# Minibinder design against a Bacillota GNAT family acetyltransferase

Target acetyltransferase: MEDIMIRRFKVEDAKEGSALIKRTLYEVNSKDYEDRFLEDSSIQLSENDLIERAEKNNYYICEENEKIVGIGGIGSYCGKEDEAYIMSVFVLPEYIGKGIGRNIVETLEKDEYALRGNRIEVASSITAVGFYKEMGYRFKNNDSRLNEVEQNYRMEKFLK

Starting binder: MEEVTEEHIEQFRRAARRVVRLLRKYAMQHPDEESYMLEDFAEEGMMSMLEYFKEKASGDDKGGRGISLAEFQKYLQIIEQFAELILELFEDEH

Backbone model:
Amino acid sequence: MEDIMIRRFKVEDAKEGSALIKRTLYEVNSKDYEDRFLEDSSIQLSENDLIERAEKNNYYICEENEKIVGIGGIGSYCGKEDEAYIMSVFVLPEYIGKGIGRNIVETLEKDEYALRGNRIEVASSITAVGFYKEMGYRFKNNDSRLNEVEQNYRMEKFLK
Amino acid sequence: MEEVTEEHIEQFRRAARRVVRLLRKYAMQHPDEESYMLEDFAEEGMMSMLEYFKEKASGDDKGGRGISLAEFQKYLQIIEQFAELILELFEDEH
Repeated sequence: MEDIMIRRFKVEDAKEGSALIKRTLYEVNSKDYEDRFLEDSSIQLSENDLIERAEKNNYYICEENEKIVGIGGIGSYCGKEDEAYIMSVFVLPEYIGKGIGRNIVETLEKDEYALRGNRIEVASSITAVGFYKEMGYRFKNNDSRLNEVEQNYRMEKFLK
Repeated sequence: MEEVTEEHIEQFRRAARRVVRLLRKYAMQHPDEESYMLEDFAEEGMMSMLEYFKEKASGDDKGGRGISLAEFQKYLQIIEQFAELILELFEDEH
């Protein structure tokens, strides 16, 4: 059994977390996205942006032997008290397929933001659609069309 | 007249995405009903405009005219200016 621990994000994690996101964007998401999209997304999830996001939302990191191997966050969907939004779920490329992404999302689904309501939404990358389907998410409003502006899919899961 | 190409459509997509992402960031910093409404309205509008320009650039509309590059670039400029106006909202924060 791997020694895997999921805990709340701390400001000290921001540099390693941002580096993880950038690596995964360019090494994994690059098969589905052009360089301009990857660059824009890595800037949007920089060290300072992660700190700001974690102040407003509940972010978690996944560690293996004190190395950050995954990250994910959850907050309110558009400020609504009964709907949640999963954000920034990434796993290091060499750790994909080891259940880390599942462990992170399952942790997010037990967070106070998820438990206080009955619906969780995520903006899934093209790359991650299959993963979220396996986690029990389905296309929002049965709409499987790509959001051409954001180049993502809006997916949702009802807890009840 | 020059025609709208795939690269021009990608320029519009990137500009539209920038607007939506800036408004989302603003709403995160100023979580109120109006900021969320503005984000939703802009996202829906940008998606509709992108779809419209993709159809006009494809030339499949035999009953209507396509869109010239000059006409397209005017609207691209408007969207790029909108992004700059949104950025000014961040600069006015103290």

Every structure and binding outcome described here was computed, not measured.

## Step 1: Arg21→Tyr, Met28→Leu, Glu55→Arg

Binding was predicted to be stronger than for the parent, the best design so far. On the binder's first helix, Tyr21 gave up arginine's salt bridge to target Glu150, still lay against Gln44, and added packing and a hydrogen bond with Asp49. Binder Arg17 took over the Glu150 bridge, losing one to Asp40. Leu28 covered target Glu52, Arg53 and Lys56 as methionine had, and position 55 stayed off the interface. Tyrosine's new contacts may explain the gain, though no mutation was tested alone. This variant became the parent.

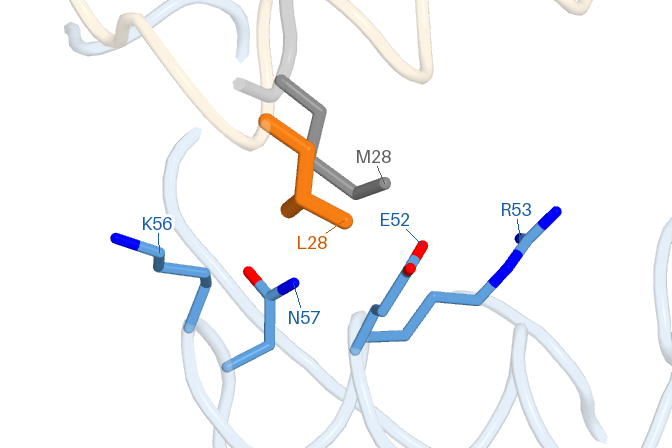
Met28→Leu beside target Glu52, Arg53 and Lys56, with the old side chain gray, the new one orange and target residues blue. Here and below, any dashes link polar atoms that lie close in one sampled model; a bond that most other predictions lack is treated as absent in the text.

## Step 2: Arg17→Leu, Met46→Gly, Lys54→Leu

This variant was a weaker predicted binder than the parent. Leu17 rested on target Val149 and Glu150 but could not reproduce arginine's bonds to Ser41 and Glu150. On the second helix, Leu54 lost the salt bridge to target Glu148, and Gly46 a marginal contact with Val149. The binder shifted, plausibly because two charged anchors were gone.

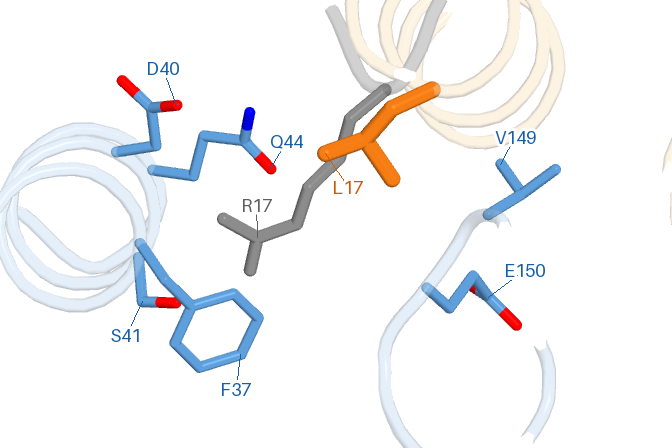
Arg17→Leu near target Phe37, Ser41, Val149 and Glu150.

## Step 3: Arg24→Tyr, Tyr36→Ile, Met47→Ser

In the model, the variant bound less strongly than the parent. Tyr24 traded the salt bridge with target Glu150 for a hydrogen bond and packing with Arg53. Ile36 reached target Cys78 but no longer Gly79. Ser47 hydrogen-bonded to the backbone of target Glu148, giving up methionine's packing on Asn147 and Val149. The new bonds apparently did not repay these losses.

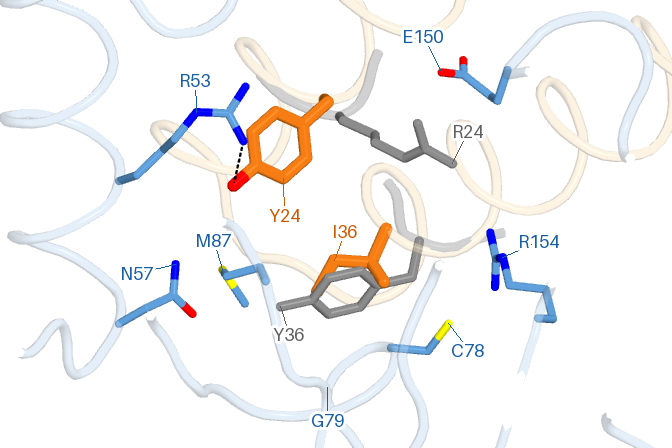
Arg24→Tyr and Tyr36→Ile with target Arg53, Cys78, Gly79 and Glu150.

## Step 4: Leu28→Met, Met46→Ala, Leu50→Phe

Predicted binding held about level. Each new side chain kept its predecessor's target partners: Glu52, Arg53 and Lys56 for Met28, a slight brush with Val149 for Ala46, and Glu148 and Val149 for Phe50. These nonpolar exchanges seemed tolerated, but the parent was retained.

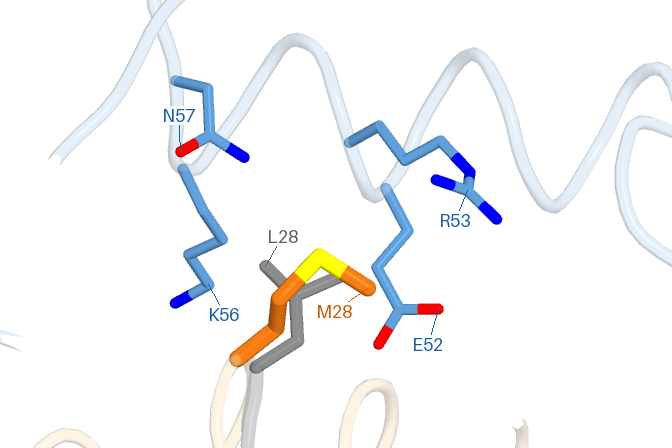
Leu28→Met beside target Glu52, Arg53 and Lys56.

## Step 5: Arg24→Met, Leu28→His, Met47→Tyr

Expected binding was much weaker than the parent's. The binder could not be placed reliably, so its new contacts were unknown. The mutations removed the charge paired with target Glu150 and put polar rings where aliphatic side chains had met target Arg53 and Val149. Any of these could have mattered.

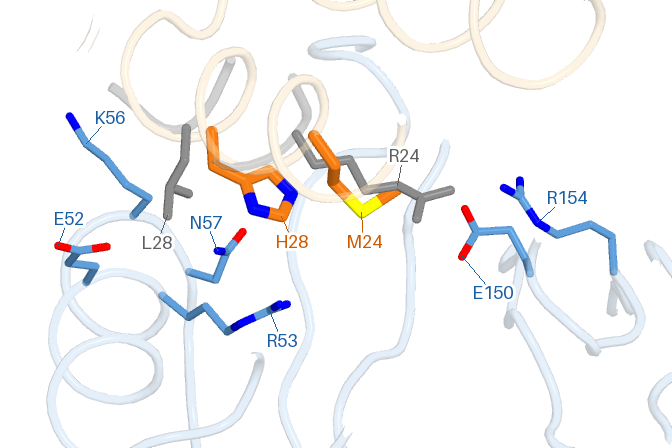
Leu28→His and Arg24→Met with target Glu52, Arg53, Lys56 and Glu150.

## Step 6: Glu10→Asp, Lys25→Arg, Tyr36→Gln

The variant was a far weaker predicted binder, with no dependable binding position. In the parent, Glu10 had grazed target Arg36, and Lys25 had paired with target Glu52. Both replacements conserved charge, which made the loss of the tyrosine ring over target Cys78 and Gly79 a plausible but unproven cause.

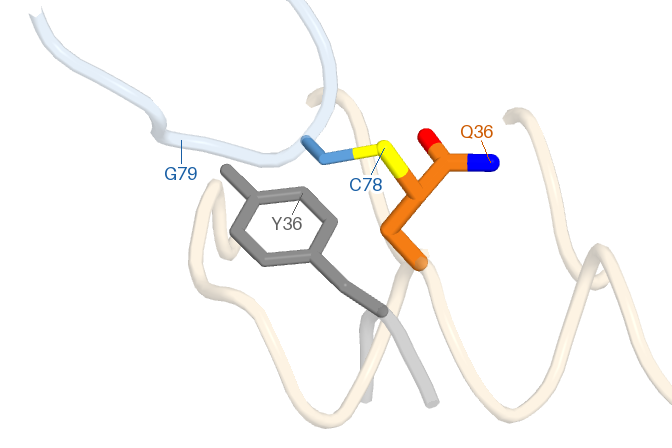
Tyr36→Gln beside target Cys78 and Gly79.

## Step 7: Glu7→Leu, Tyr21→Phe, Met47→Phe

The model had this variant binding much less strongly than the parent. Leu7 lost the salt bridge to target Arg36. Phe21, lacking a hydroxyl, kept target Gln44 but lost Asp49, and Phe47 touched target Asn147 but not Val149. Binder Arg17 and Glu43 also lost their bonds to Glu150 and Asn147, suggesting that the polar network had loosened.

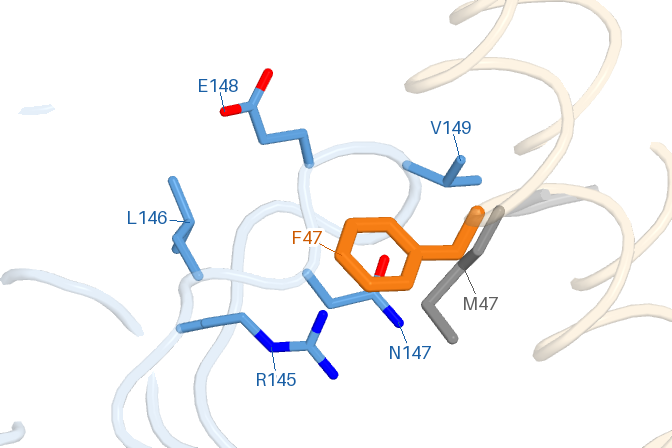
Met47→Phe beside target Asn147, Glu148 and Val149.

## Step 8: Glu7→Asp, Glu10→Leu, Arg14→His

Predicted binding worsened. Asp7 kept its charge but, being shorter, no longer reached target Arg36. His14 still lay against Arg36, exchanging the salt bridge with target Asp40 for a hydrogen bond to Glu34, which Leu10 also touched. Two lost salt bridges probably outweighed the new contacts.

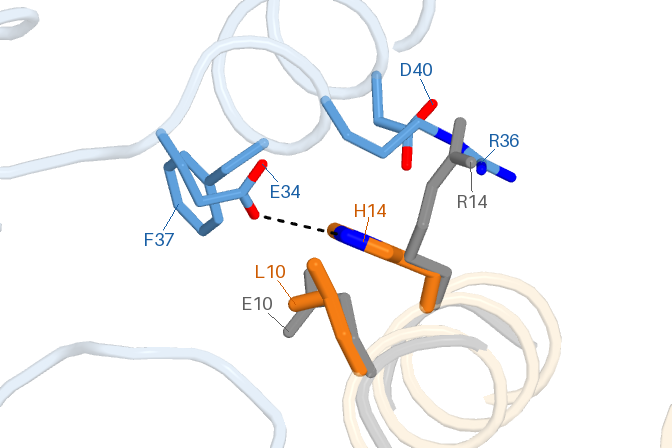
Arg14→His and Glu10→Leu with target Glu34, Arg36 and Asp40.

## Step 9: Arg14→Ser, Arg17→Trp, Tyr21→Asn

Binding was expected to be far weaker than the parent's, and the model settled on no trustworthy arrangement. These successive turns of the first helix had bonded to target Asp40, Ser41, Glu150 and Asp49. Removing two positive charges and the tyrosine ring likely left too little to hold this acidic surface.

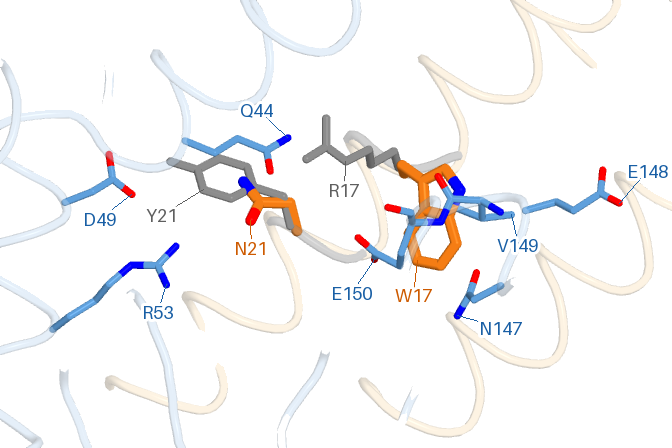
Arg17→Trp and Tyr21→Asn, overlaid on the parent's pose, near target Gln44, Asp49 and Glu150.

## Step 10: Arg13→Asn, Gln29→Leu, Tyr36→His

Against the parent, this was a much weaker predicted binder, of uncertain placement. Arg13 had bonded to both the side chain and backbone of target Glu148 while lying against Val149 and Gln151, a role hard for short, neutral asparagine to fill. The ring over target Cys78 and Gly79 also shrank, whereas Gln29 had had little contact to lose.

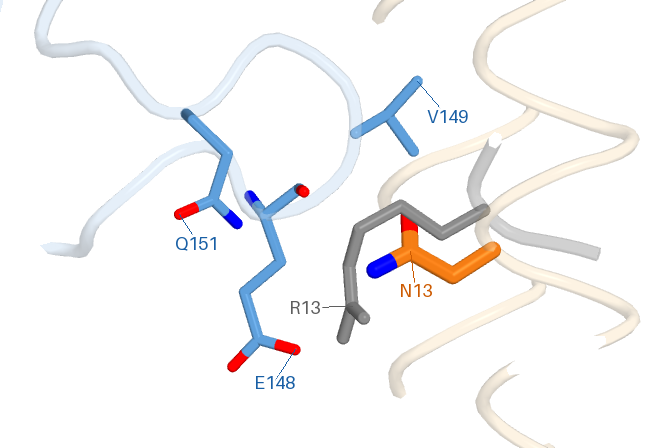
Arg13→Asn beside target Glu148, Val149 and Gln151.

## Step 11: Glu10→Lys, Arg14→Glu, Arg24→Leu

The variant was modelled as binding far less strongly and could not be docked with confidence. In the parent's arrangement, Glu14 would face target Asp40 and Lys10 would approach target Arg36, both like-charge pairings. Leu24 could not form a salt bridge with target Glu150. Mismatched charge was a reasonable explanation.

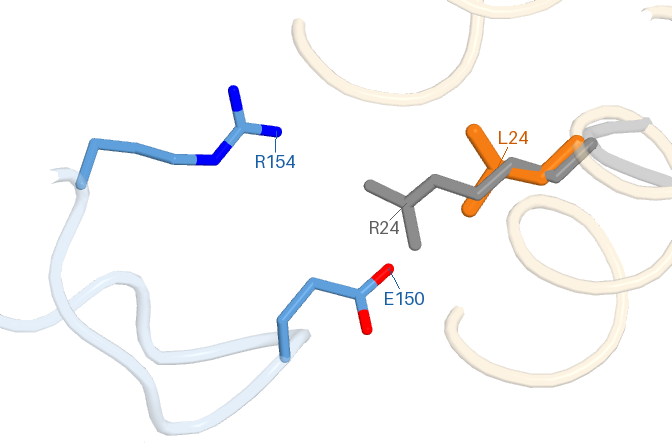
Arg24→Leu, overlaid on the parent's pose, near target Glu150 and Arg154.

## Step 12: Ala16→Leu, Gln29→Arg, Tyr36→Phe

Predicted binding fell sharply. Yet Leu16 still touched target Val149, Phe36 still covered target Cys78 and Gly79, and Arg29 gained a salt bridge to target Glu52. The contacts did not explain the result.

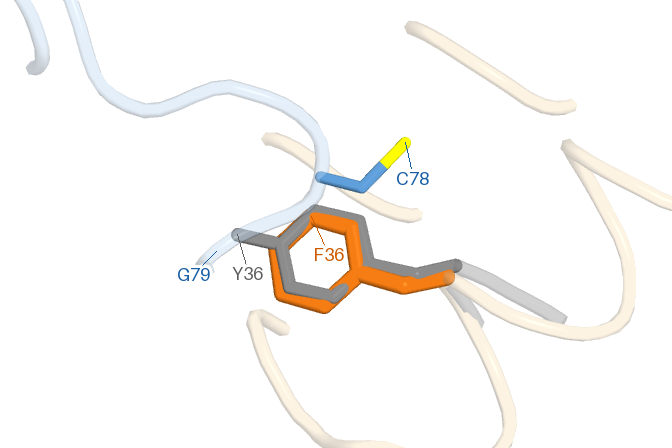
Tyr36→Phe beside target Cys78 and Gly79.

## Step 13: Glu7→Asp, Glu43→Tyr, Met46→Leu

Expected binding was weaker than the parent's. Asp7 again fell short of target Arg36. Tyr43 kept the hydrogen bond to target Asn147 and lay against Glu150 and Arg154, but lost the salt bridge with Arg154. Leu46 remained peripheral. Binder Arg17 also lost its bridge to Glu150, so packing seemed a poor substitute for charge pairing.

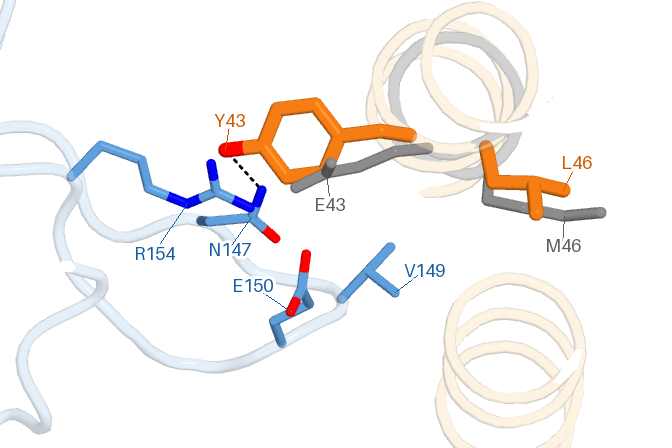
Glu43→Tyr and Met46→Leu with target Asn147, Val149, Glu150 and Arg154.

## Step 14: Arg14→His, Arg17→Met, Met47→Val

This variant was a weaker binder in the prediction. His14 reduced the salt bridge with target Asp40 to a hydrogen bond. Met17 rested on Asp40, leaving target Phe37, Ser41 and Glu150. The shorter Val47 kept target Val149 but lost Asn147. As in step 2, an uncharged residue 17 appeared ill-suited to these polar partners.

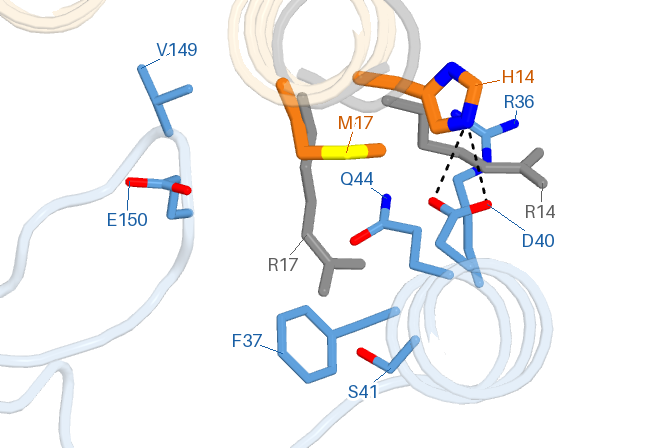
Arg17→Met and Arg14→His with target Phe37, Asp40, Ser41 and Glu150.

## Step 15: Tyr21→Glu, Leu28→Ala, Glu43→Asp

The variant was computed to bind much less strongly, and its position on the target was unresolved. Glu21 would put a negative charge near target Asp49, Ala28 would cover less of target Glu52, Arg53 and Lys56, and Asp43 might fall short of target Arg154. Their effects could not be separated.

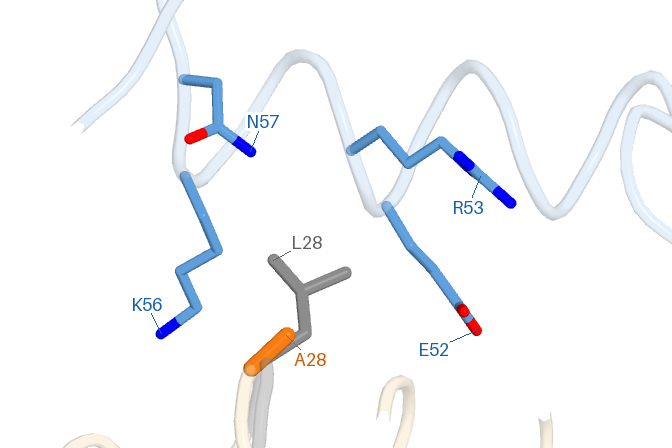
Leu28→Ala, overlaid on the parent's pose, near target Glu52, Arg53 and Lys56.

## Step 16: Glu7→Leu, Glu10→Ser, Ala16→Val

Predicted binding worsened greatly. Leu7 lost the salt bridge to target Arg36, Ser10 only skimmed target Glu34, and Val16 kept alanine's contact with target Val149. The contacts hardly accounted for so large a drop. Together with step 12, it hinted that position 16 had little spare room.

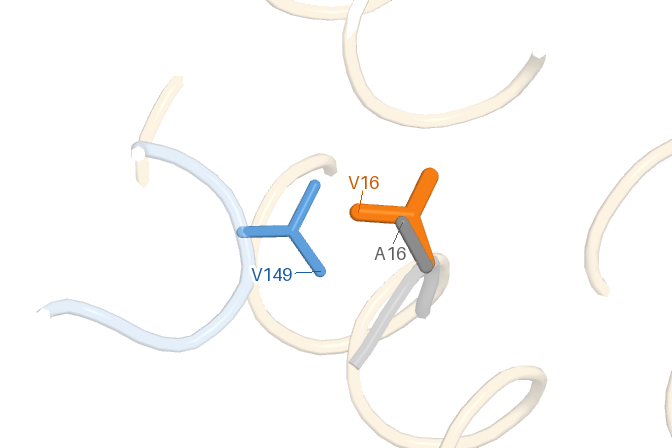
Ala16→Val beside target Val149.

## Step 17: Arg18→Met, Val20→Leu, Glu51→Asn

Binding was expected to be stronger than the parent's. The longer Leu20 packed against target Glu150, which valine had only grazed. Met18 and Asn51, at positions previously without steady contact, lightly touched target Gln44 and Glu148, respectively. Binder Lys25 gained a salt bridge to target Asp49. The gain may have come from adding contact while preserving the existing bridges, though no single mutation could be credited. All three were kept.

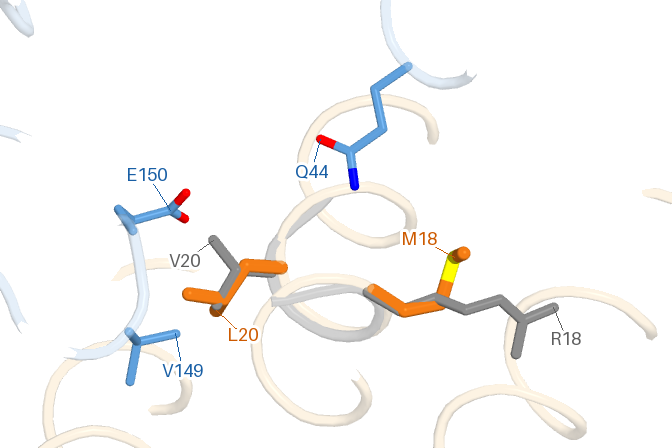
Val20→Leu and Arg18→Met with target Gln44, Val149 and Glu150.

## The resulting design

The best design combined the mutations of steps 1 and 17. It was predicted to bind far more strongly than the starting binder, with a confidently modelled interface.

Final binder: MEEVTEEHIEQFRRAARMVLYLLRKYALQHPDEESYMLEDFAEEGMMSMLNYFKRKASGDDKGGRGISLAEFQKYLQIIEQFAELILELFEDEH

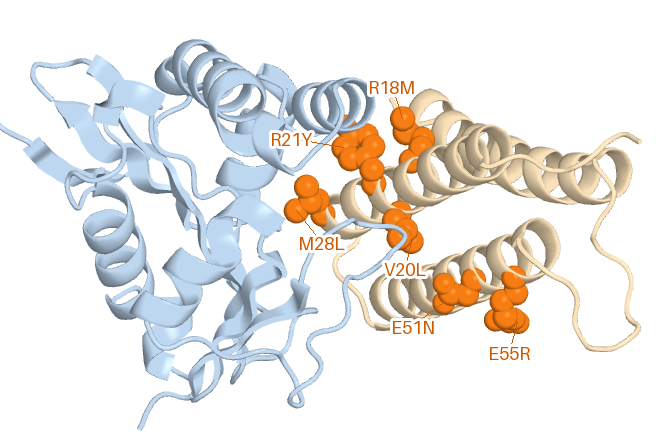
The final complex, with the target pale blue, the binder pale orange and side chains that differ from the start as orange spheres.

## What the predictions favor for this target

Because mutations came in groups, these preferences were inferred. The predictions favored long, positive binder side chains facing the target's acids: Arg13 and Lys54 at Glu148, Arg14 at Asp40, Arg17 and Arg24 at Glu150, and Lys25 at Asp49 and Glu52. Binder Glu7 and Glu43 supplied the opposite charge for target Arg36 and Arg154.

Binder Tyr21 offered both a ring for target Gln44 and a hydroxyl for Asp49, while Tyr36 covered target Cys78 and Gly79. Nonpolar binder residues filled out the interface: a small Ala16, Met47 and Leu or Phe at 50 around target Val149, Leu20 against Glu150, and Leu or Met at 28 over Glu52, Arg53 and Lys56.

The predictions argued against neutralizing, reversing or shortening the salt-bridging residues, enlarging Ala16, and replacing Tyr21, Tyr36 or Met47.